Biochemist: A glutamate sits in a loop of our target, the bacterial large ribosomal subunit protein bL21, close to a strand. How does the starting nanobody meet that site?

Target: MYAIVEAGGKQHKVEVGQRVLVERIWPEAEAGTQVTFDRVLLVRTDQAVRLGNPTVAGATVKATVLRPLRGEKVIVFKKKRRKQYRRTKGHRQNLFEVRIDAIEA

Starting nanobody: QVQLQESGGGLVQAGGSLRLSCAASGRTFSKYTIGWFRQAPGKEREFVTAIGFRGGSTNYADSVKGRFTISRDNAKNTAYLQMNSLKPEDTAVYYCAGSNYYSLGPNGPYDYWGQGTQVTVSS

Modelled complex:
Amino acid sequence: MYAIVEAGGKQHKVEVGQRVLVERIWPEAEAGTQVTFDRVLLVRTDQAVRLGNPTVAGATVKATVLRPLRGEKVIVFKKKRRKQYRRTKGHRQNLFEVRIDAIEA
Amino acid sequence: QVQLQESGGGLVQAGGSLRLSCAASGRTFSKYTIGWFRQAPGKEREFVTAIGFRGGSTNYADSVKGRFTISRDNAKNTAYLQMNSLKPEDTAVYYCAGSNYYSLGPNGPYDYWGQGTQVTVSS
């Protein structure tokens, strides 16, 4: 059984017990906070697929925030000709690592 | 666990205002998302609004945006629903609901519910 959820403009395939890195879409959450993914796009069971239009009505994915994380810094170098000017356009994504606790449809 | 009790319902003329309160007792109010739902006779209960743990985030149903404002005072263990520009279609029993999940959507889960308070908006 799995679900596809939308979080932070990205889709994530999730299964119960999985640890997933997601954007921090819960502004007041911290380690230990129980959270939900409200935009469930698809739920797959052994018997059926429920496809959302755009979301599956009444479906919820429950998770627990394990820890805040910062994603890897994305660095874009602009190489100047003779004098190396480096303006790092890097930023780190603020992420949570979450554990998927339940998929309820 | 938290116990919730609504108050402030009543009869009001269209265009009027009313403020509902949701008083909480029991454990740690600030660890709960608080939502308001309403149910008109013969209709399914519908989501109105929700507010995060400390009031940093809110969500409103389209039908009430700009007219209703949710707030909370965690020092008083109370959430509020300010309802302005009331319309007859706002007539319903209003329920305060709580979730120990950080969720601002209609699906919650909302495991803790008050008994409801009647709001009647006359034409």
């Amino acid at each position: 059984m799995y679900a596809i959820v939308e979080a932070g403009g990205k889709q994530h395939k999730v299964e119960v017990g999985q640890r997933v890195l997601v954007e921090r879409i819960w502004p007041e959450a911290e380690a230990g906070t129980q959270v939900t993914f409200d935009r469930v796009l698809l739920v797959r069971t052994d018997q059926a697929v429920r496809l959302g239009n755009p979301t599956v009505a009444g479906a919820t994915v429950k998770a627990t925030v394990l820890r805040p994380l910062r994603g890897e810094k994305v660095i874009v170098f602009k190489k100047k000709r003779r004098k190396q000017y480096r303006r790092t356009k890097g930023h780190r994504q603020n992420l949570f690592e979450v554990r998927i606790d339940a998929i309820e449809a | 666990q938290v116990q919730l009790q609504e108050s402030g319902g009543g009869l009001v003329q269209a265009g009027g205002s009313l403020r509902l309160s949701c008083a909480a007792s029991g454990r740690t109010f600030s660890k709960y998302t608080i939502g308001w739902f309403r149910q008109a006779p013969g209709k399914e209960r519908e989501f109105v609004t929700a507010i995060g743990f400390r009031g940093g985030s809110t969500n409103y149903a389209d039908s009430v945006k700009g007219r209703f404002t949710i707030s909370r005072d965690n020092a008083k263990n109370t959430a509020y629903l300010q309802m302005n520009s009331l319309k007859p279609e706002d007539t319903a029993v209003y329920y305060c609901a709580g979730s120990n999940y950080y969720s601002l959507g209609p699906n919650g889960p909302y495991d803790y519910w008050g008994q409801g308070t009647q709001v009647t908006v006359s034409s």

Structural biologist: Its CDR2 loop surrounds that glutamate, target E28, with backbone hydrogen bonds, while CDR3 lies along the target strand from Q34 to T36. Numbering is sequential along each chain and follows no antibody scheme. Nothing here is measured in a lab: the structures and the effect of every mutation are computed.

Biochemist: With that design as the reference, what do Y101N, G108Y and P109W do together?

Structural biologist: Binder Y101 hydrogen-bonds to target Q34 and rests against Q34, V35, T36 and K62. The G108 backbone bonds to target T36, and P109 touches target K62. This mutant is a much poorer predicted binder. It has no reliable placement on the target, so I can't divide the blame among the mutations.

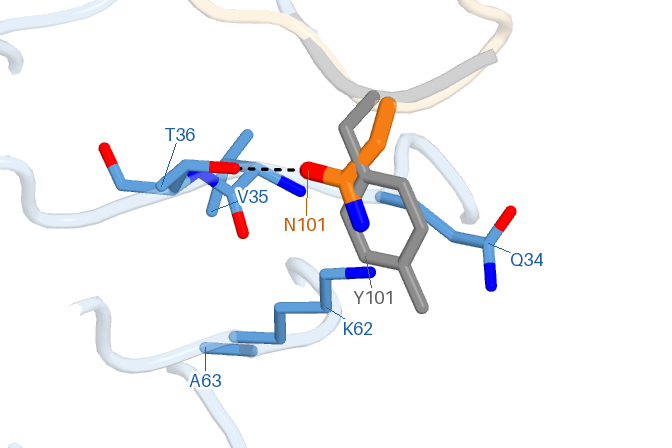
Binder Y101N near target Q34, V35, T36 and K62, with the old side chain gray, the new one orange and target residues blue. Only one of the repeated predictions is pictured each time, with dashes for its possible hydrogen bonds; a bond that most other predictions lack is treated as absent in the text.

Biochemist: What about G52S in CDR2?

Structural biologist: G52 only grazes target E28. Serine is predicted to strengthen binding, and this mutant becomes the reference. S52 hydrogen-bonds to E28, probably helping because a small hydroxyl can reach the carboxylate without crowding the loop. Binder Y102 gives up its own bond to E28 but gains contact with target V35 and a backbone pairing with T36, while binder G108 lets go of T36.

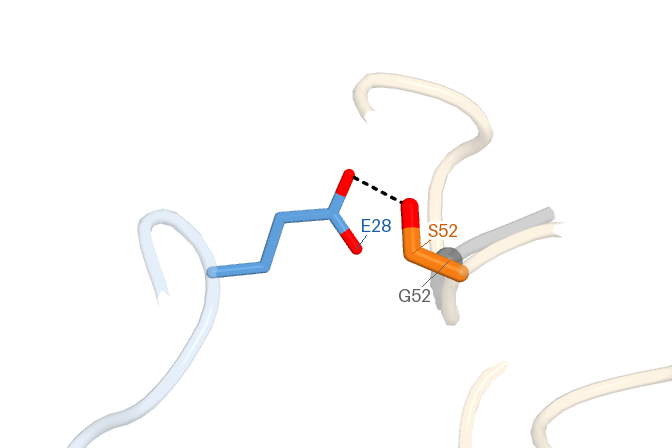
Binder G52S beside target E28.

Biochemist: And N100K in CDR3?

Structural biologist: N100 hardly reaches target Q34. Predicted binding is essentially unchanged, so the reference stays. Lysine makes just as little contact, which suggests that this position contributes little.

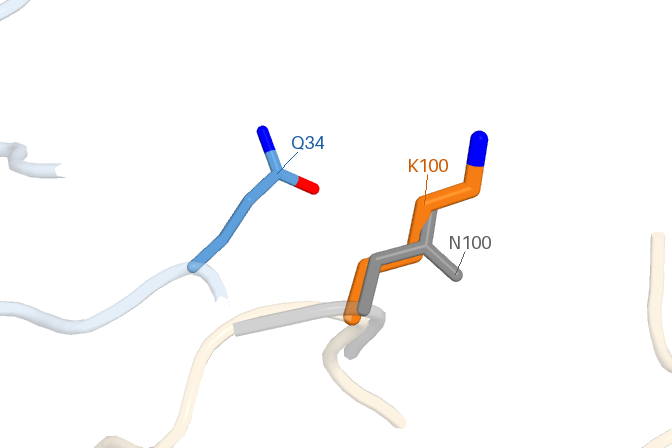
Binder N100K beside target Q34.

Biochemist: How does the combination of F53M, G56L and Y101E fare?

Structural biologist: F53 and G56 both bond to target E28 through their backbones, F53 also touches target T33, and Y101 covers the strand and target K62. Predicted binding is far weaker, with no dependable arrangement of the complex. Replacing the ring at 101 with a charge could be costly, but so could either CDR2 mutation.

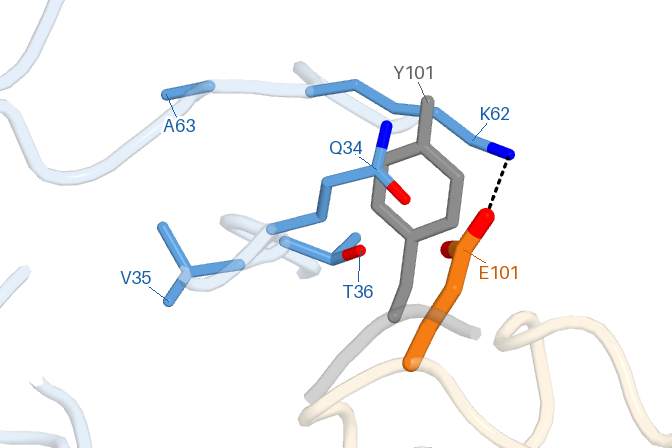
Binder Y101E near target Q34, V35, T36 and K62.

Biochemist: What does Y101W do alone?

Structural biologist: The tyrosine combines broad packing with its hydrogen bond to target Q34. Tryptophan is predicted to destabilize the complex. It still lies against target Q34, V35, T36 and K62, but the hydrogen bond is gone. I infer that tyrosine's polar contact matters as well as its aromatic surface.

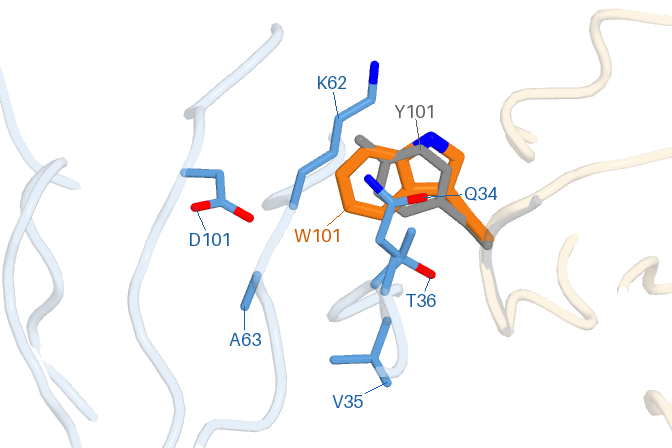
Binder Y101W among target Q34, V35, T36 and K62.

Biochemist: Take S52Y, Y102W and N107A together.

Structural biologist: S52 bonds to target E28. Y102 contacts target W26, P27, E28 and V35, and pairs its backbone with Q34 and T36. N107 touches target G58 and bonds to the A59 backbone. The mutant is a poorer predicted binder. W102 keeps the pairing and bonds to E28, but Y52 merely leans on E28, and A107 makes no lasting contact. Binder F53 and R54 lose their backbone bonds to E28, although S57 gains bonds to it and R54 forms a salt bridge with target E30. Bulk at 52 may disturb the loop's grip, though that mutation isn't isolated.

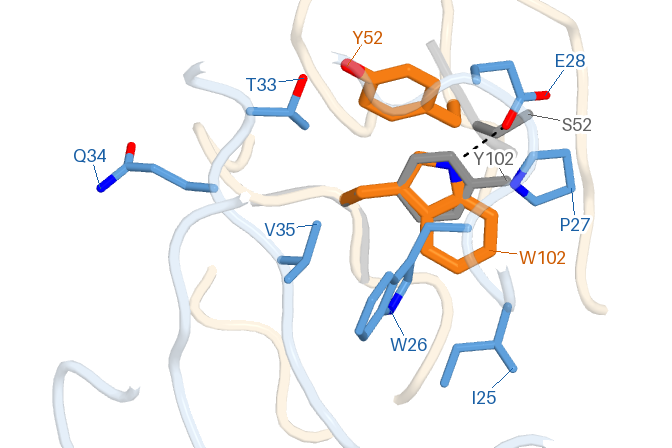
Binder Y102W and S52Y near target W26, P27, E28, Q34 and V35.

Biochemist: What happens with R54L and G55T?

Structural biologist: Both original residues offer backbone hydrogen bonds to target E28, and R54 also rests against it. The pair is predicted to weaken binding greatly, and the nanobody's position becomes uncertain. Glycine allows backbone angles that threonine disfavors, so the turn may be distorted, but losing the arginine could matter too.

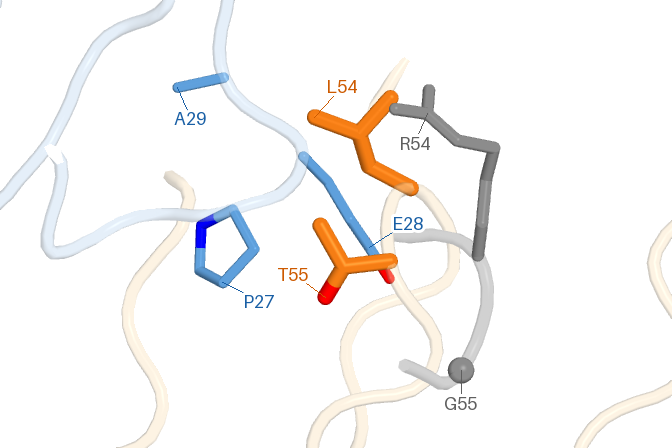
Binder R54L and G55T, laid onto the reference's pose, near target P27, E28 and A29.

Biochemist: And F53Y by itself?

Structural biologist: F53 touches target T33, with its backbone bonded to E28. Predicted binding is weaker with tyrosine. The backbone bond survives while the T33 contact disappears. The added hydroxyl may be awkward to accommodate, though the contacts don't establish that.

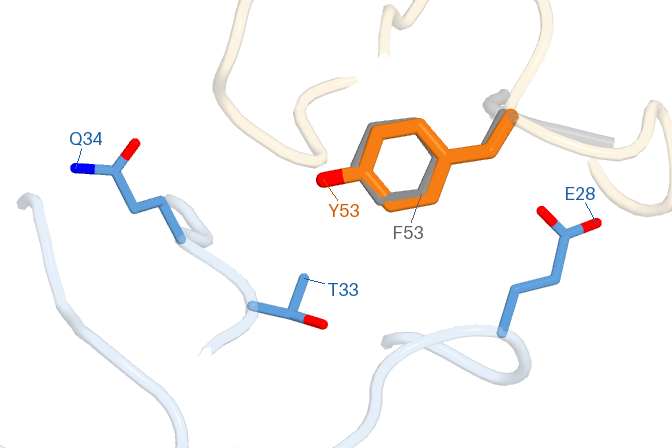
Binder F53Y near target E28, T33 and Q34.

Biochemist: Suppose F53Y comes with S57R.

Structural biologist: F53 has those same contacts, and S57 just brushes target P27 and E28. Together the mutations are predicted to destabilize the complex severely. Y53 now touches target E28 and T33 and bonds to the E28 backbone, R57 meets target P27, and binder R54 forms a salt bridge with target E30. However, binder Y102 loses its backbone pairing with target T36. That loss may count, but the contacts hardly explain so large a drop.

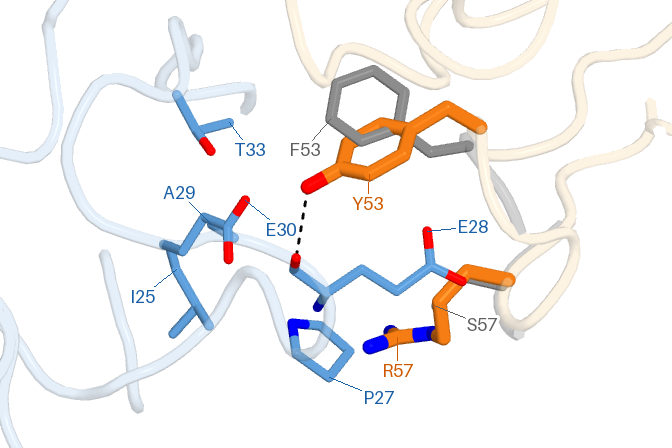
Binder F53Y and S57R near target P27, E28, E30 and T33.

Biochemist: What about Y101E with S103G?

Structural biologist: Y101 spans target Q34 to T36 and K62, while S103 touches and hydrogen-bonds to target T36. This is a far poorer predicted binder, with no trustworthy bound structure. Glutamate might seem a partner for K62, but the pair removes both a ring and a side chain from the strand, which probably leaves CDR3 poorly supported.

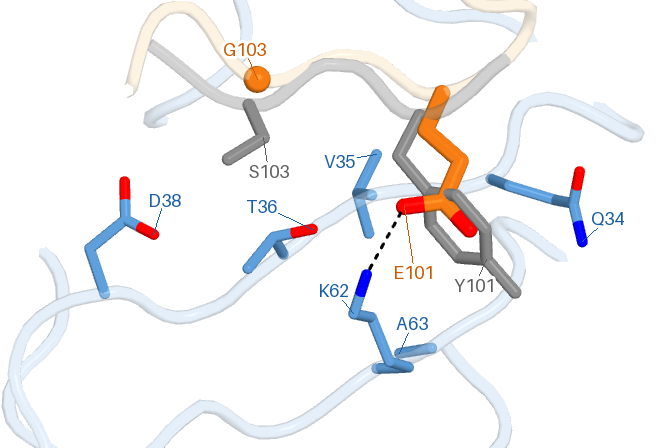
Binder Y101E and S103G near target Q34, T36, D38 and K62.

Biochemist: How do G56Y and Y102I fare?

Structural biologist: G56 makes a backbone bond to target E28. Y102 lies against target W26, P27, E28 and V35 while pairing with the strand. The mutant is a better predicted binder and becomes the reference. Y56 keeps the backbone bond and adds packing against P27 and E28. I102 keeps the pairing and nestles among target W26, E28, A29 and T33. Binder L104 gains a backbone bond to target D38, and F53 loses its packing against target T33. Isoleucine favors strand geometry, and the new ring covers the proline that Y102 used to touch, so either or both may help.

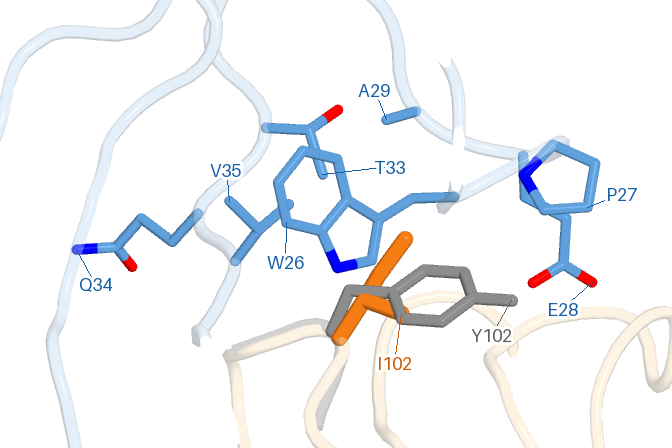
Binder Y102I among target W26, P27, E28, A29, T33 and V35.

Biochemist: And F29I, N100K and S103V?

Structural biologist: Binder F29, in CDR1, has no persistent target contact, and N100 skims target Q34. In this reference, S103 touches target T36 and hydrogen-bonds to T36 and D38. The trio is predicted to stabilize the complex, so all three pass into the reference. I29 and K100 remain as peripheral as their predecessors. V103 rests on T36 without serine's hydrogen bonds. Binder I102 gains contact with target V35 and another backbone bond to T36, and N107 settles against target A59. Valine's preference for strands is a plausible cause, especially as N100K alone was neutral earlier, but the credit can't be assigned.

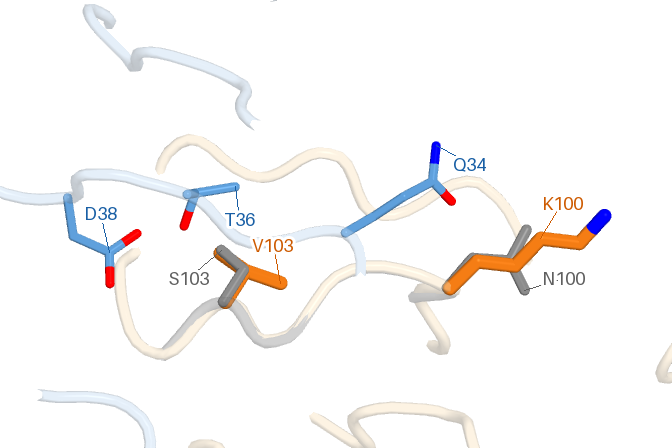
Binder S103V and N100K near target Q34, T36 and D38.

Biochemist: What does N107R do?

Structural biologist: N107 sits against target G58 and A59 and bonds to the A59 backbone. Arginine is predicted to weaken binding. It bonds to the G58 backbone instead and touches G58 and T60, while binder I102 and G108 lose backbone bonds to target T36 and T60, respectively. The longer side chain probably nudges CDR3 out of position.

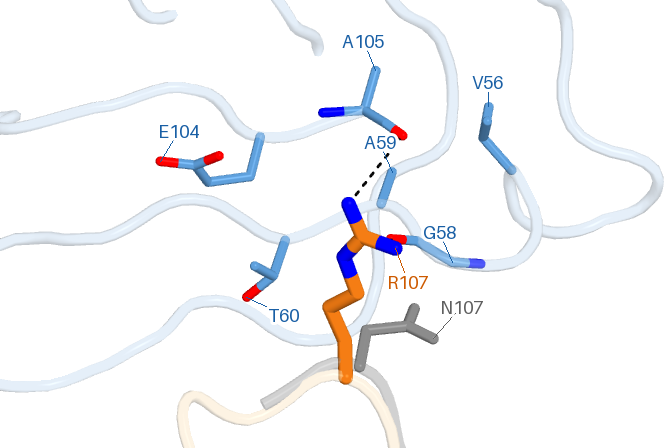
Binder N107R near target G58, A59 and T60.

Biochemist: What about Y101N on its own?

Structural biologist: Y101 still bonds to target Q34 and covers Q34, V35, T36 and K62. With asparagine, predicted binding is weaker. N101 touches only Q34, and binder G105 loses its backbone bond to target D38. Asparagine seems too short to replace either the ring's surface or its hydroxyl.

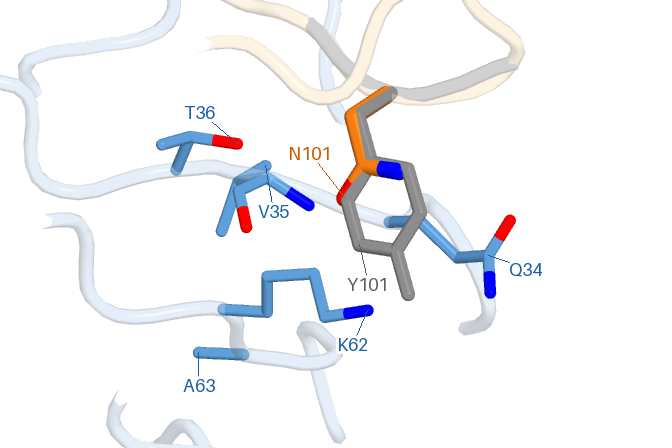
Binder Y101N beside target Q34, V35, T36 and K62.

Biochemist: Consider F53L, Y56S and G108S.

Structural biologist: F53 now only brushes target E28 and T33. Y56 covers target P27 and E28 and makes a backbone bond to E28, and the G108 backbone bonds to target T60. Predicted binding is much weaker. L53 and S56 both bond to E28, but position 56 no longer covers P27, which binder S57 now touches, and S108 loses the T60 bond. Also gone are binder K31's salt bridge with target E30, Y101's bond to target Q34 and I102's contact with E28. Losing the ring or the flexible glycine may shift the wider interface.

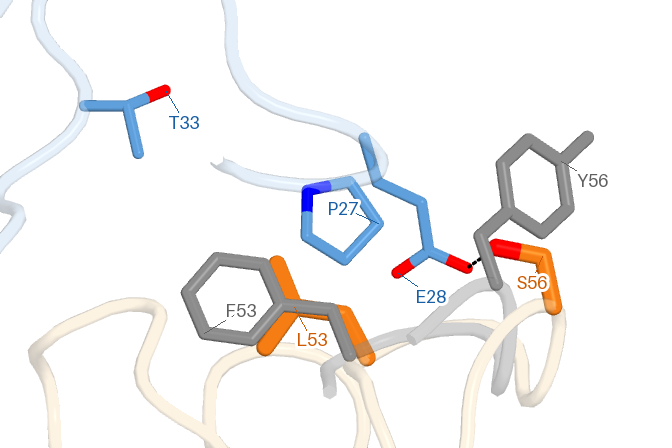
Binder Y56S and F53L near target P27, E28 and T33.

Biochemist: And Y56H with Y101R?

Structural biologist: Y56 lies over target P27 and E28, and Y101 over the strand and target K62. These mutations are predicted to destabilize the complex greatly. H56 preserves the tyrosine's contacts. R101 touches target Q34 and K62 and bonds to the V35 backbone, but loses the Q34 hydrogen bond and brings a positive charge close to K62. Binder I102 loses its V35 contact and a bond to T36, and N107 its bond to target A59. Charge repulsion is a likely contributor, though histidine may share the cost.

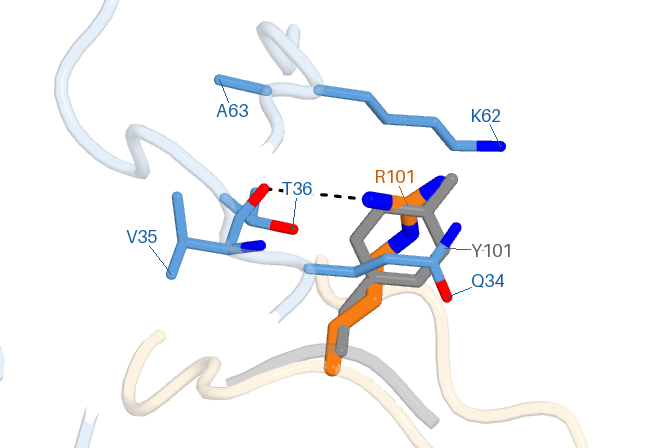
Binder Y101R near target Q34, V35, T36 and K62.

Biochemist: Which design comes out best overall?

Structural biologist: The reference carrying F29I, G52S, G56Y, N100K, Y102I and S103V, which is a far better predicted binder than the starting nanobody.

Its sequence: QVQLQESGGGLVQAGGSLRLSCAASGRTISKYTIGWFRQAPGKEREFVTAISFRGYSTNYADSVKGRFTISRDNAKNTAYLQMNSLKPEDTAVYYCAGSKYIVLGPNGPYDYWGQGTQVTVSS

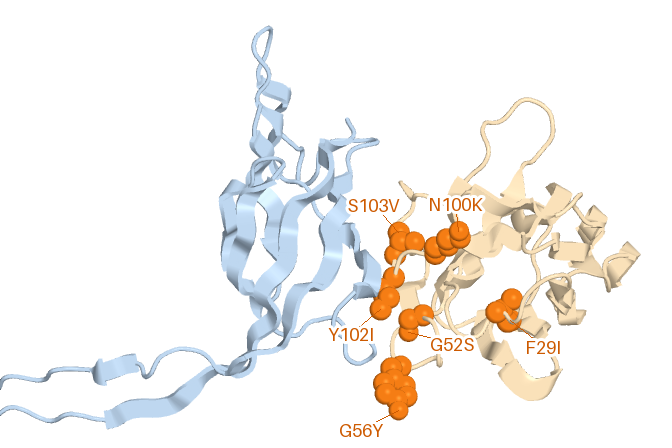
The whole final complex, with the target pale blue, the binder pale orange and side chains that differ from the start as orange spheres.

Biochemist: So what does this target want from a binder?

Structural biologist: The predictions favor a CDR2 that cups target E28, with a small hydroxyl at binder position 52 and backbone hydrogen bonds from 54 to 56. The best design also has a tyrosine at 56 over target P27, and phenylalanine is preferred to tyrosine at 53.

In CDR3, they favor tyrosine at 101, both to cover the strand and to bond to target Q34. The backbone at 102 pairs with that strand, and branched hydrophobic side chains suit 102 and 103, although each arrived with other mutations. Beyond them, the binder's backbone reaches target D38 and T60, and a compact asparagine at 107 fits against target G58 and A59.

They argue against small, charged or larger residues at 101 and against arginine at 107. More tentatively, since the evidence comes from combined mutations, avoid bulk at 52, arginine at 57 and replacing the glycines at 55 and 108.